# An antibody Fv against a Chryseobacterium DUF2185 protein

Our target was a DUF2185 domain-containing protein from Chryseobacterium, possibly just one domain of it. The site spanned several strands, an acidic turn, and a loop leading into a helix.

Target sequence: MENLAVITTKFVLEDNSPIVSVFKDEEGDWQFFGKEKGILEEDARVIKLEEILRIDKSIGDILAIKNRSHVWREDAG

Starting Fv: VH: EVQLVESGGGLVKPGGSLKLSCAASGFTFSSALMSWVRQSPEKRLEWVAEVTKRTGTTYYPDTLTGRFTISRDNAKNTLYLEMTSLRSEDTAMYYCASIAIIFNYWGQGTLVTVSA VL: DIVMTQSPSSLAVSVGEKVTMSCRSSQSLLLSENVSNDLAWFQQKPGQSPKMLIYWISNLYSGVPDRFTGSGSGTDFTLTISSVQAEDLAVYYCKQSSETSTFGGGTKLEIK

Structure prediction before any mutation:
């Protein structure tokens, strides 16, 4: 589980943008986004799920959601 | 430059079969969810098949059960749609597509006409 | 399958006017508090393939002008164009993505 490769953005990793939007795709693969709009393919980063959990441990609360689901929150504050 | 190029359409009689192909370039095909979407002469859009990137799991609408088969060859960057037992209501433009948050690519379509 | 019903089927407006169109699903797309299936909007200009405008109800796809706004929840969703431009002449489709995907019937936008 923690070794699972997931997608996030350079804004989450490099600019400390809080994660506010989470997608679980049709194969159960995860994507994590901040508030930034117009994400380009070049902005994407592949990392381990364990790193996402280090950045925001609350992600652990949503790991059981169904495939093809979007979870969002307003600003992480 | 991203390109999705469909081929294999044409005129076929009811009950016939066709196999459509879609050649992909300009992006990492093996990392993309791939779908076929058709558009009727009345301009209705209908998703007809989807194949996942990693596991190769296929999905179809309940309404098309058993007649269409999607497949992909990641080594050749090619998506396929095999259609059997074709009916007049299958007449449509068939688009190859990858529709995801960071991928939104559509081909120009290939026309399938099912007519006696 | 989830049926997506769009209204109106067509409308005509002048450049600069605000346009609102709706999309309704036969089942709720909201799975639990703050968890939903995808609802996307596509634009198809004459002679072109469809292009994504909005994904996940309200998120603008890359390169889409900010005059487009998506909103809604549950079964009722709205696409709004705050100030219509001539290049917005198109058919607009909503699409839900659960275990299956279904499109609405489309709303044709014409410019007077």
């Amino acid at each position: 589980m923690e070794n699972l490769a997931v997608i996030t953005t350079k804004f989450v990793l490099e600019d400390n943008s809080p994660i506010v939007s989470v997608f679980k795709d049709e194969e159960g693969d995860w994507q994590f986004f901040g508030k930034e709009k117009g994400i380009l393919e070049e902005d994407a980063r592949v990392i381990k799920l364990e790193e996402i959990l280090r950045i925001d441990k609350s992600i652990g609360d949503i790991l059981a959601i169904k495939n093809r689901s979007h979870v969002w929150r307003e600003d992480a504050g | 430059e991203v390109q999705l190029v469909e081929s294999g359409g044409g005129l076929v009689k009811p009950g016939g079969s066709l196999k459509l192909s879609c050649a992909a370039s300009g992006f990492t095909f093996s990392s993309a969810l791939m779908s076929w979407v058709r558009q009727s002469p009345e301009k209705r859009l209908e998703w007809v098949a989807e194949v996942t990137k990693r596991t190769g799991t296929t999905y179809y609408p309940d309404t098309l059960t058993g007649r269409f088969t999607i497949s992909r060859d990641n080594a050749k960057n090619t998506l396929y749609l095999e259609m059997t037992s074709l009916r007049s209501e299958d007449t449509a433009m068939y688009y190859c597509a990858s529709i995801a948050i960071i991928f939104n690519y559509w081909g120009q379509g290939t026309l399938v006409t099912v007519s006696a | 399958d989830i049926v997506m019903t769009q209204s109106p089927s067509s409308l005509a407006v002048s450049v600069g006017e605000k346009v609102t169109m709706s999309c309704r699903s036969s089942q709720s797309l909201l799975l639990s508090e703050n968890v939903s299936n995808d609802l996307a909007w596509f634009q198809q200009k004459p002679g072109q393939s469809p292009k994504m405008l909005i994904y996940w109800i309200s998120n603008l796809y890359s390169g889409v002008p900010d005059r487009f706004t998506g909103s809604g929840s549950g079964t009722d969703f709205t696409l709004t164009i705050s100030s219509v431009q001539a290049e917005d002449l198109a058919v607009y489709y909503c699409k839900q993505s659960s275990e299956t995907s279904t499109f609405g019937g489309g709303t044709k936008l014409e410019i007077k």

All structures and binding outcomes were computed, and none was measured. Numbering runs sequentially along each chain; binder residues carry VH or VL, and unlabelled residues are the target's. Each step mutated the reference, meaning the best design so far, and was compared with it.

## The CDR3 loops

We began with VH I102V + VL S98T + VL E99P. VH Ile102 had rested against Ile39, the VL Ser98 backbone had hydrogen-bonded to Arg68, and VL Glu99 had grazed that arginine. The prediction came out far worse. No reliable complex emerged, so the contacts offered no explanation.

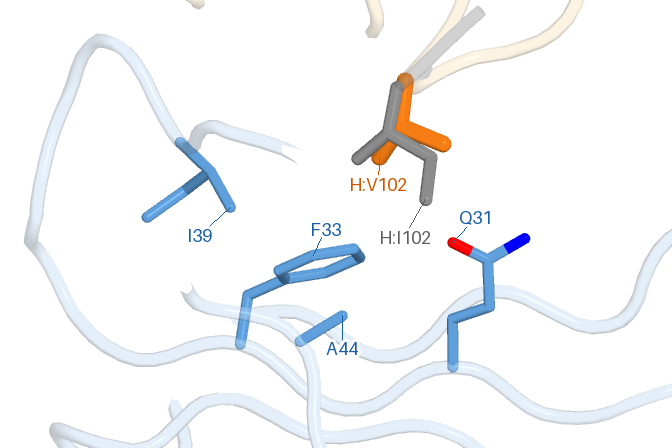
VH I102V near Gln31, Phe33 and Ile39, with the old side chain gray, the new one orange and target residues blue. Each close-up shows one of several predicted models, with close polar atoms joined by dashes; the description keeps to bonds found in a majority of the models.

Step two took VL S98T + VL E99P alone, the pair beside Arg68. Binding was predicted to be weaker than the reference's. The pose was again uncertain, but these mutations evidently carried a cost of their own.

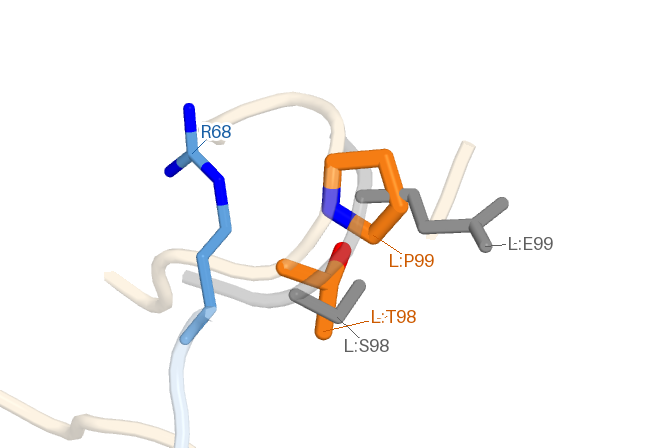
VL S98T + VL E99P beside Arg68.

Next came VH G56Y + VH F103R + VL S98D. VH Gly56 had brushed Glu27, VH Phe103 had leaned on Glu41, and VL Ser98 had bonded to Arg68. The model reported impaired binding. VH Arg103 formed a salt bridge with Glu41, VL Asp98 kept the backbone bond, and VH Tyr56 stayed peripheral. However, VH Thr55 stopped packing against Glu27, and the new charge pair perhaps could not repay the lost packing.

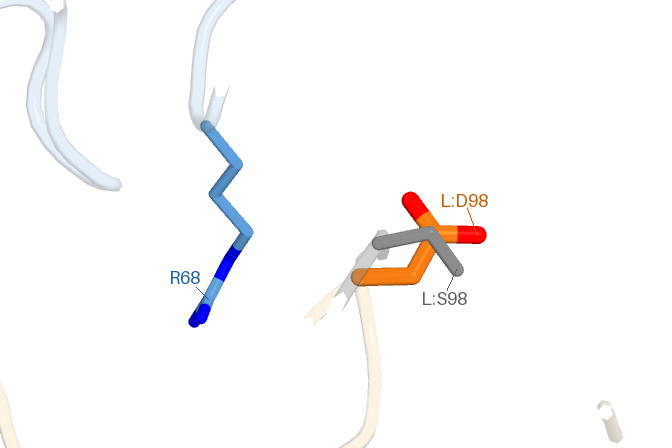
VL S98D beside Arg68.

Step four combined VH I102V + VL E99P, at the positions touching Ile39 and skirting Arg68. The modelled Fv held the target far less firmly and found no dependable pose. Comparing steps one and two suggested that shortening VH Ile102 was costly in this particular background.

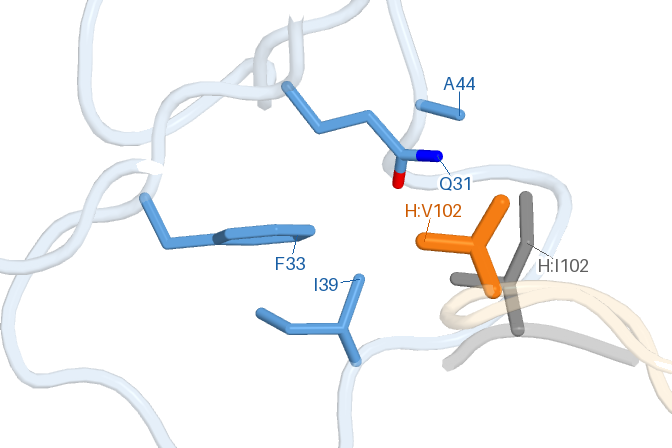
VH I102V near Gln31, Phe33 and Ile39.

## CDR-H2 and the acidic turn

VH R54V + VH F103H replaced the ring against Glu41 and an arginine that had packed and hydrogen-bonded with Glu27 and salt-bridged Asp29. In the model, this appeared to impair binding severely. No convincing pose remained; losing a positive charge at an acidic turn was a plausible cause, although the histidine may have contributed.

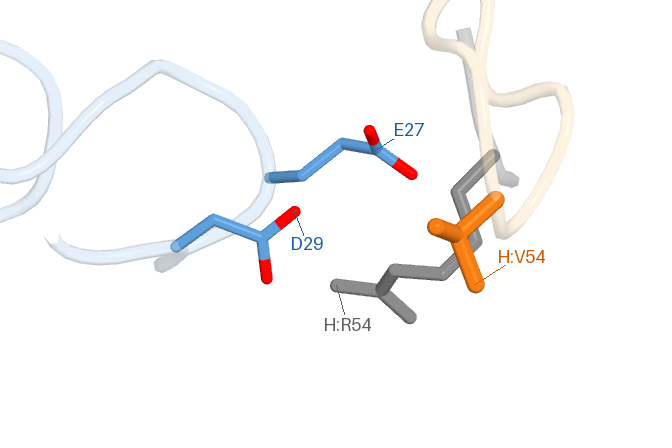
VH R54V near Glu27 and Asp29.

In VH K53F + VL Y55I, the lysine had paired with Asp25, Glu27 and Asp29, while the framework tyrosine had no lasting target contact. The predicted result was worse, with an unsettled pose. Phenylalanine cannot balance clustered carboxylates, which made it the likelier culprit.

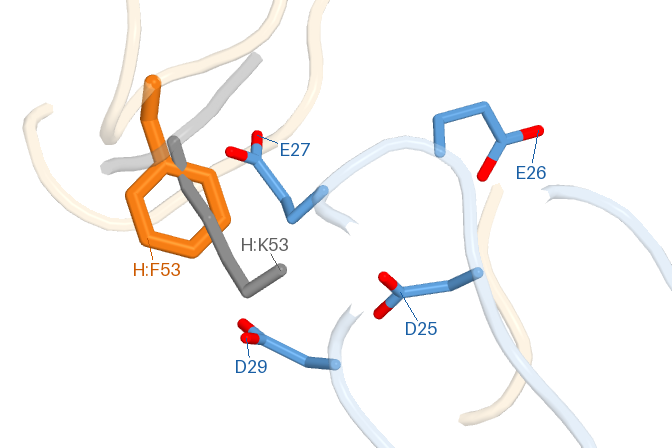
VH K53F among Asp25, Glu26, Glu27 and Asp29.

We then came to VH T52E + VL E99Y. The threonine had nestled against Glu26 and Glu27, hydrogen-bonding to the latter; VL Glu99 had only skimmed Arg68. Computed binding was far weaker than the reference's. No trustworthy structure resulted, but replacing a small hydrogen-bond donor with an acid among acids was probably unfavorable.

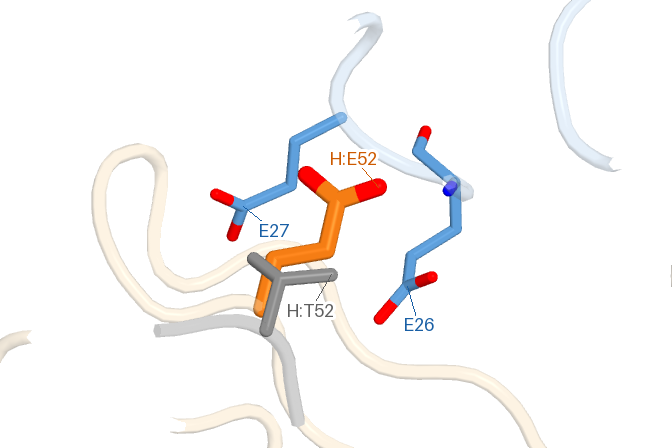
VH T52E beside Glu26 and Glu27.

VH R54N + VL S36F changed the arginine at Glu27 and Asp29, plus a serine that had lain against Trp72 and paired backbones with His70. The model indicated greatly impaired binding and could not place the Fv reliably. Both neutral replacements of VH Arg54 had now accompanied large losses, though a bulky ring at VL 36 could also have disturbed the fit.

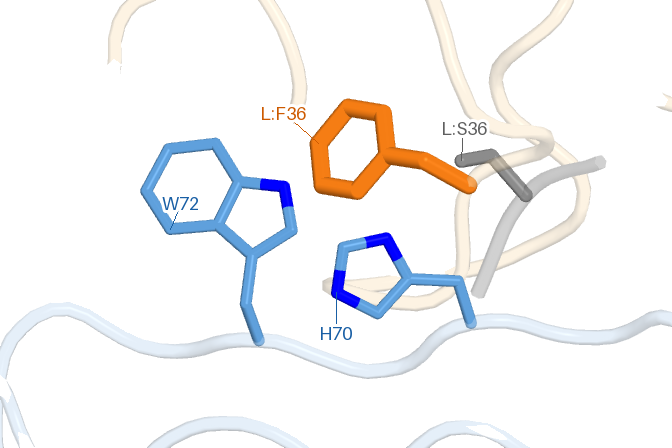
VL S36F near His70 and Trp72.

## Around Arg68

Step nine was VH E50N + VH I102L + VL L30I. The original residues had, respectively, salt-bridged Arg68, packed against Ile39 and grazed Trp72. This Fv was predicted to hold the target less firmly. VH Leu102 still met Ile39, VL Ile30 lost touch, and VH Asn50 hydrogen-bonded to Glu26 instead of pairing with Arg68. The missing salt bridge seemed the likeliest cost.

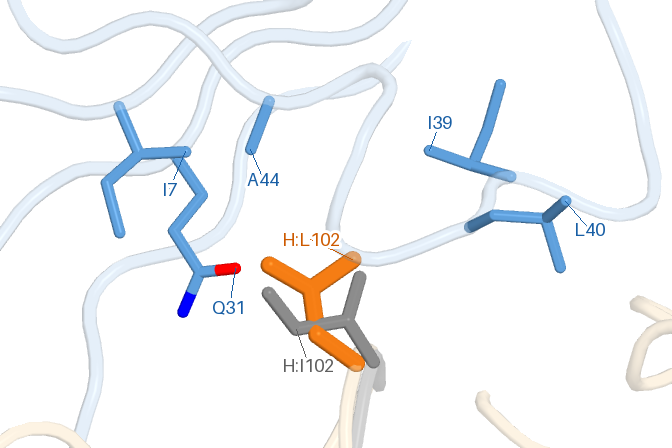
VH I102L near Ile7, Gln31, Ile39 and Leu40.

VH F103Y + VL V35A + VL S98Y altered residues that had packed on Glu41, packed on Val71 and bonded to Arg68, in that order. Modelled binding appeared essentially unaffected. VH Tyr103 preserved the packing, while both new VL residues made only glancing contact. VL Asn34 lost a hydrogen bond to Trp72, but VL Leu31 gained packing on Ser69, so the changes may have balanced. We kept the reference.

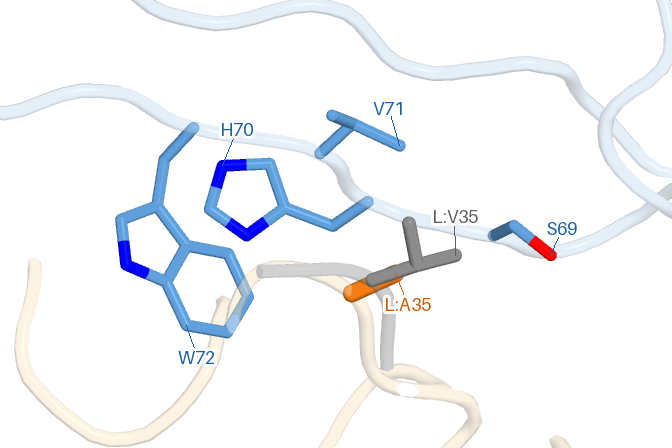
VL V35A near Ser69, His70, Val71 and Trp72.

Then came VH Y59R + VL Y55R + VL S98A. VH Tyr59 had brushed Glu26 and Arg68, VL Tyr55 had no stable contact, and VL Ser98 had bonded to Arg68. The prediction was worse. VH Arg59 pressed against the like-charged Arg68, VL Ala98 lost the bond, and VL Arg55 remained uninvolved. VH Ile101 gained Gln31, but CDR-H2 lost packing at Glu26 and Glu27. Repulsion and that loosening may both have mattered.

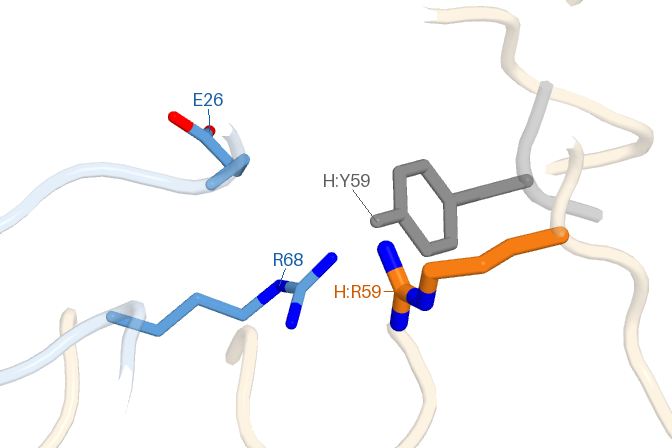
VH Y59R near Glu26 and Arg68.

VL S97D + VL E99P changed two residues at the very fringe of Arg68. Binding was predicted to be stronger, and this became the reference. VL Asp97 salt-bridged Arg68, and the VL Pro99 backbone hydrogen-bonded to it, although VL Ser98 lost its bond and VH Ile101 left Phe23. Since the proline had appeared only in poorer designs before, the new charge pair was the more plausible source of the gain.

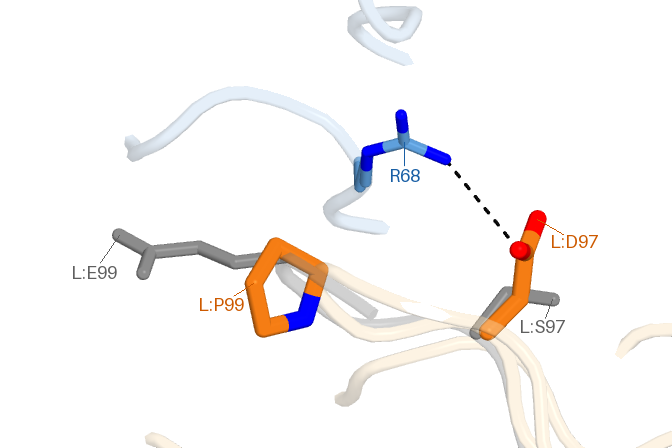
VL S97D + VL E99P beside Arg68.

## CDR-H3, CDR-L2 and the face of the sheet

Step thirteen was VH A100I + VH I102V. The alanine had made no persistent contact, and VH Ile102 by now lay against Glu41. The model returned greatly improved binding, so both mutations were carried forward. VH Val102 settled on Phe33, while VH Ile100 merely brushed Glu41. VH Ile101 gained packing on Ile7, VH Phe103 on Ile39, and VH Arg54 on Glu27. The loop seemed to have reseated on hydrophobic surface. The same valine had accompanied large losses earlier, so its value apparently depended on its surroundings.

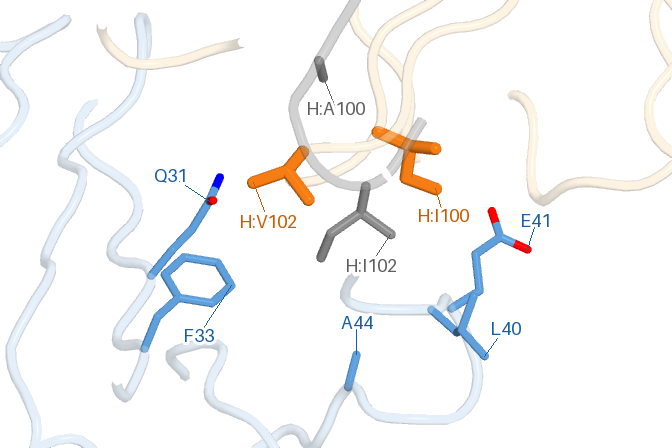
VH I102V + VH A100I near Gln31, Phe33, Leu40 and Glu41.

VH T52Y + VL W56Y replaced the threonine at Glu26 and Glu27 and a tryptophan covering Phe23, Phe33 and His70. The modelled Fv held the target less firmly. VH Tyr52 still packed but lost the Glu27 hydrogen bond; VL Tyr56 bonded to Gln31 but no longer reached Phe33. Those losses presumably outweighed gains elsewhere, including a salt bridge from VH Lys53 to Glu26.

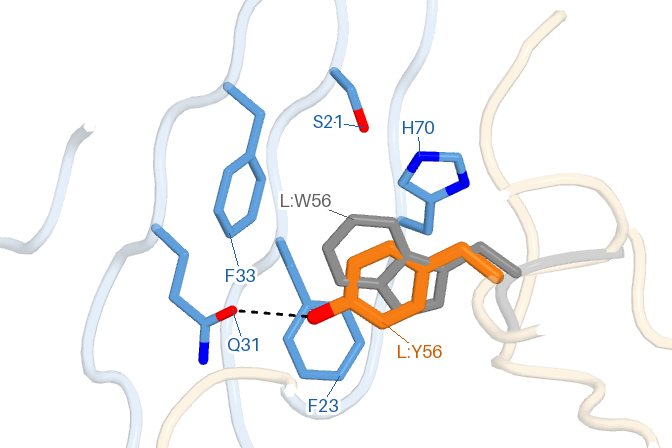
VL W56Y near Phe23, Gln31, Phe33 and His70.

Next was VH I99Q + VH I101T + VL P99E, which restored the original VL glutamate. VH Ile99 had no consistent contact, VH Ile101 had packed on Ile7, and the proline by now only grazed Arg68. The combination appeared to enhance predicted binding and became the reference. VH Thr101 touched both Ile7 and Gln31, and VL Leu60 paired backbones with Gly38, while neither position 99 engaged any further. A smaller residue may have suited VH 101, but no mutation could be credited alone.

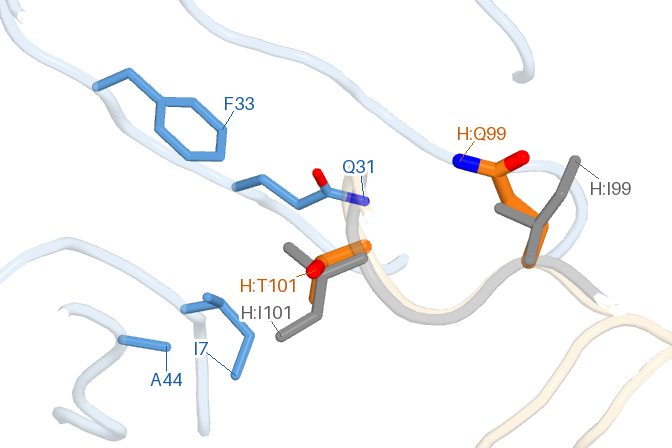
VH I101T + VH I99Q near Ile7, Gln31 and Phe33.

VH T101A + VL L30Q changed that threonine, on Ile7 and Gln31, and the leucine grazing Trp72. The prediction was about equivalent, and the reference stayed. VH Ala101 retained Ile7 alone and VL Gln30 made no regular contact, suggesting that neither the threonine's hydroxyl nor the leucine was essential.

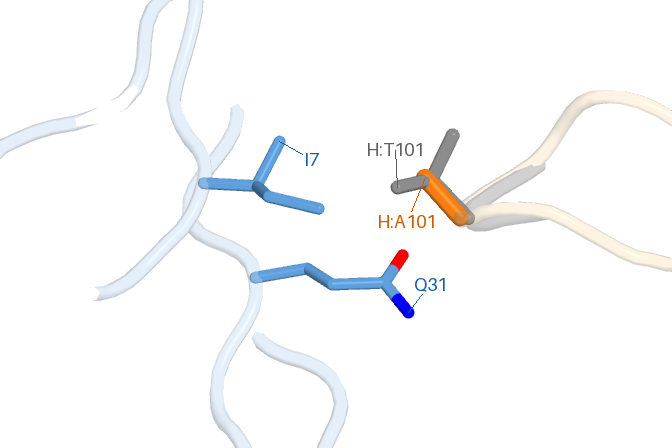
VH T101A beside Ile7 and Gln31.

## The edges of the site

VH G56K + VL S36N replaced the glycine skirting Glu27 and the serine at His70 and Trp72. Computed binding was weaker than the reference's. VH Lys56 stayed marginal, though VH Arg54 gained a salt bridge to Glu27. VL Asn36 kept the His70 backbone bond but lost the Trp72 packing. As earlier, larger residues at these positions accompanied a loss, so either might favor a small one.

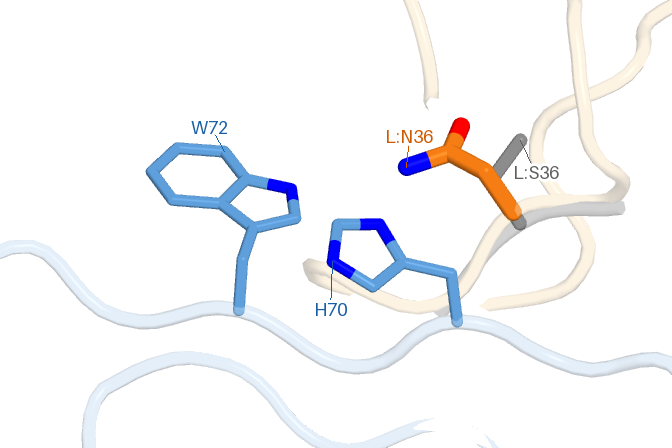
VL S36N near His70 and Trp72.

In VH L33K + VL N59R, the leucine had rested on Glu26 and the asparagine had just reached His70. The model reported essentially unaltered binding, and the reference was retained. VL Arg59 packed on Ser21 and Phe33 and bonded to the backbones of Gly34 and Glu36. VH Lys33 kept Glu26 but brought positive charge near Arg68, and VH Lys53 lost its backbone bond to Glu27, possibly cancelling the gains.

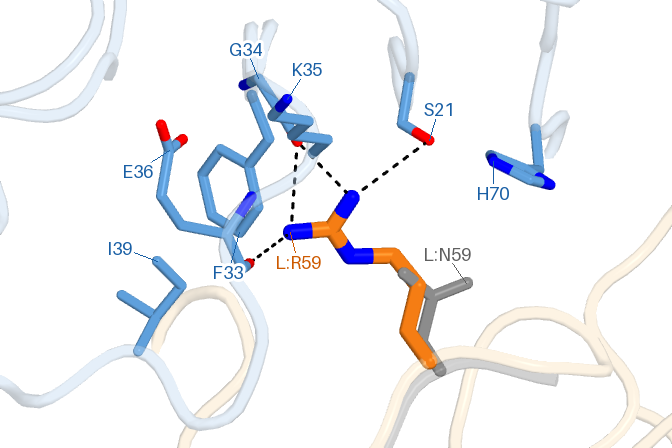
VL N59R near Ser21, Phe33, Gly34 and Glu36.

## What the target wants

The best design came from step fifteen and carried VH I99Q + VH A100I + VH I101T + VH I102V + VL S97D. It was predicted to bind far better than the start, with a confidently modelled interface.

Final Fv: VH: EVQLVESGGGLVKPGGSLKLSCAASGFTFSSALMSWVRQSPEKRLEWVAEVTKRTGTTYYPDTLTGRFTISRDNAKNTLYLEMTSLRSEDTAMYYCASQITVFNYWGQGTLVTVSA VL: DIVMTQSPSSLAVSVGEKVTMSCRSSQSLLLSENVSNDLAWFQQKPGQSPKMLIYWISNLYSGVPDRFTGSGSGTDFTLTISSVQAEDLAVYYCKQDSETSTFGGGTKLEIK

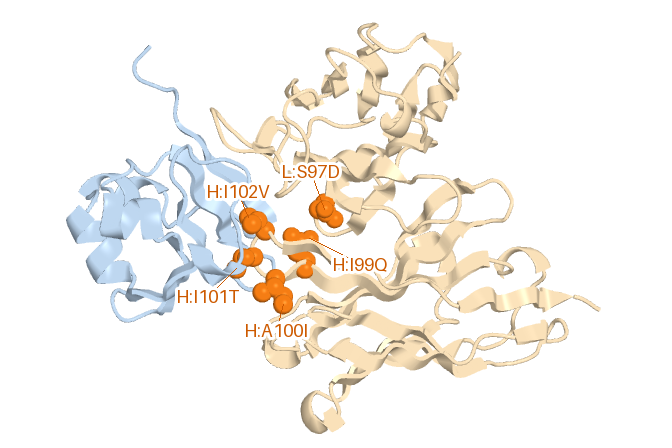
The whole final complex, with the target pale blue, the binder pale orange and side chains differing from the start as orange spheres.

The predictions favored positive charge at VH 53 and 54 facing the acidic turn, with a small hydrogen-bonding threonine at VH 52. Arg68 favored nearby acids: VH Glu50 and probably VL Asp97, although the latter's salt bridge was not evident in the final model.

Across the sheet and adjoining loop, the models favored a small residue at VH 101 against Ile7, valine at VH 102 on Phe33 when accompanied by VH Ile100, an aromatic ring at VH 103, and the broad VL Trp56 over Phe23, Phe33 and His70. VL Asn34 and a compact VL Ser36 held the strand at His70 and Trp72, largely through backbone bonds.

Because the mutations came in groups, the cautions remained inferences. The predictions argued against removing the CDR-H2 positive charges, putting acid or bulk at VH 52, enlarging VH 56 or VL 36, and crowding Arg68 with positive charge.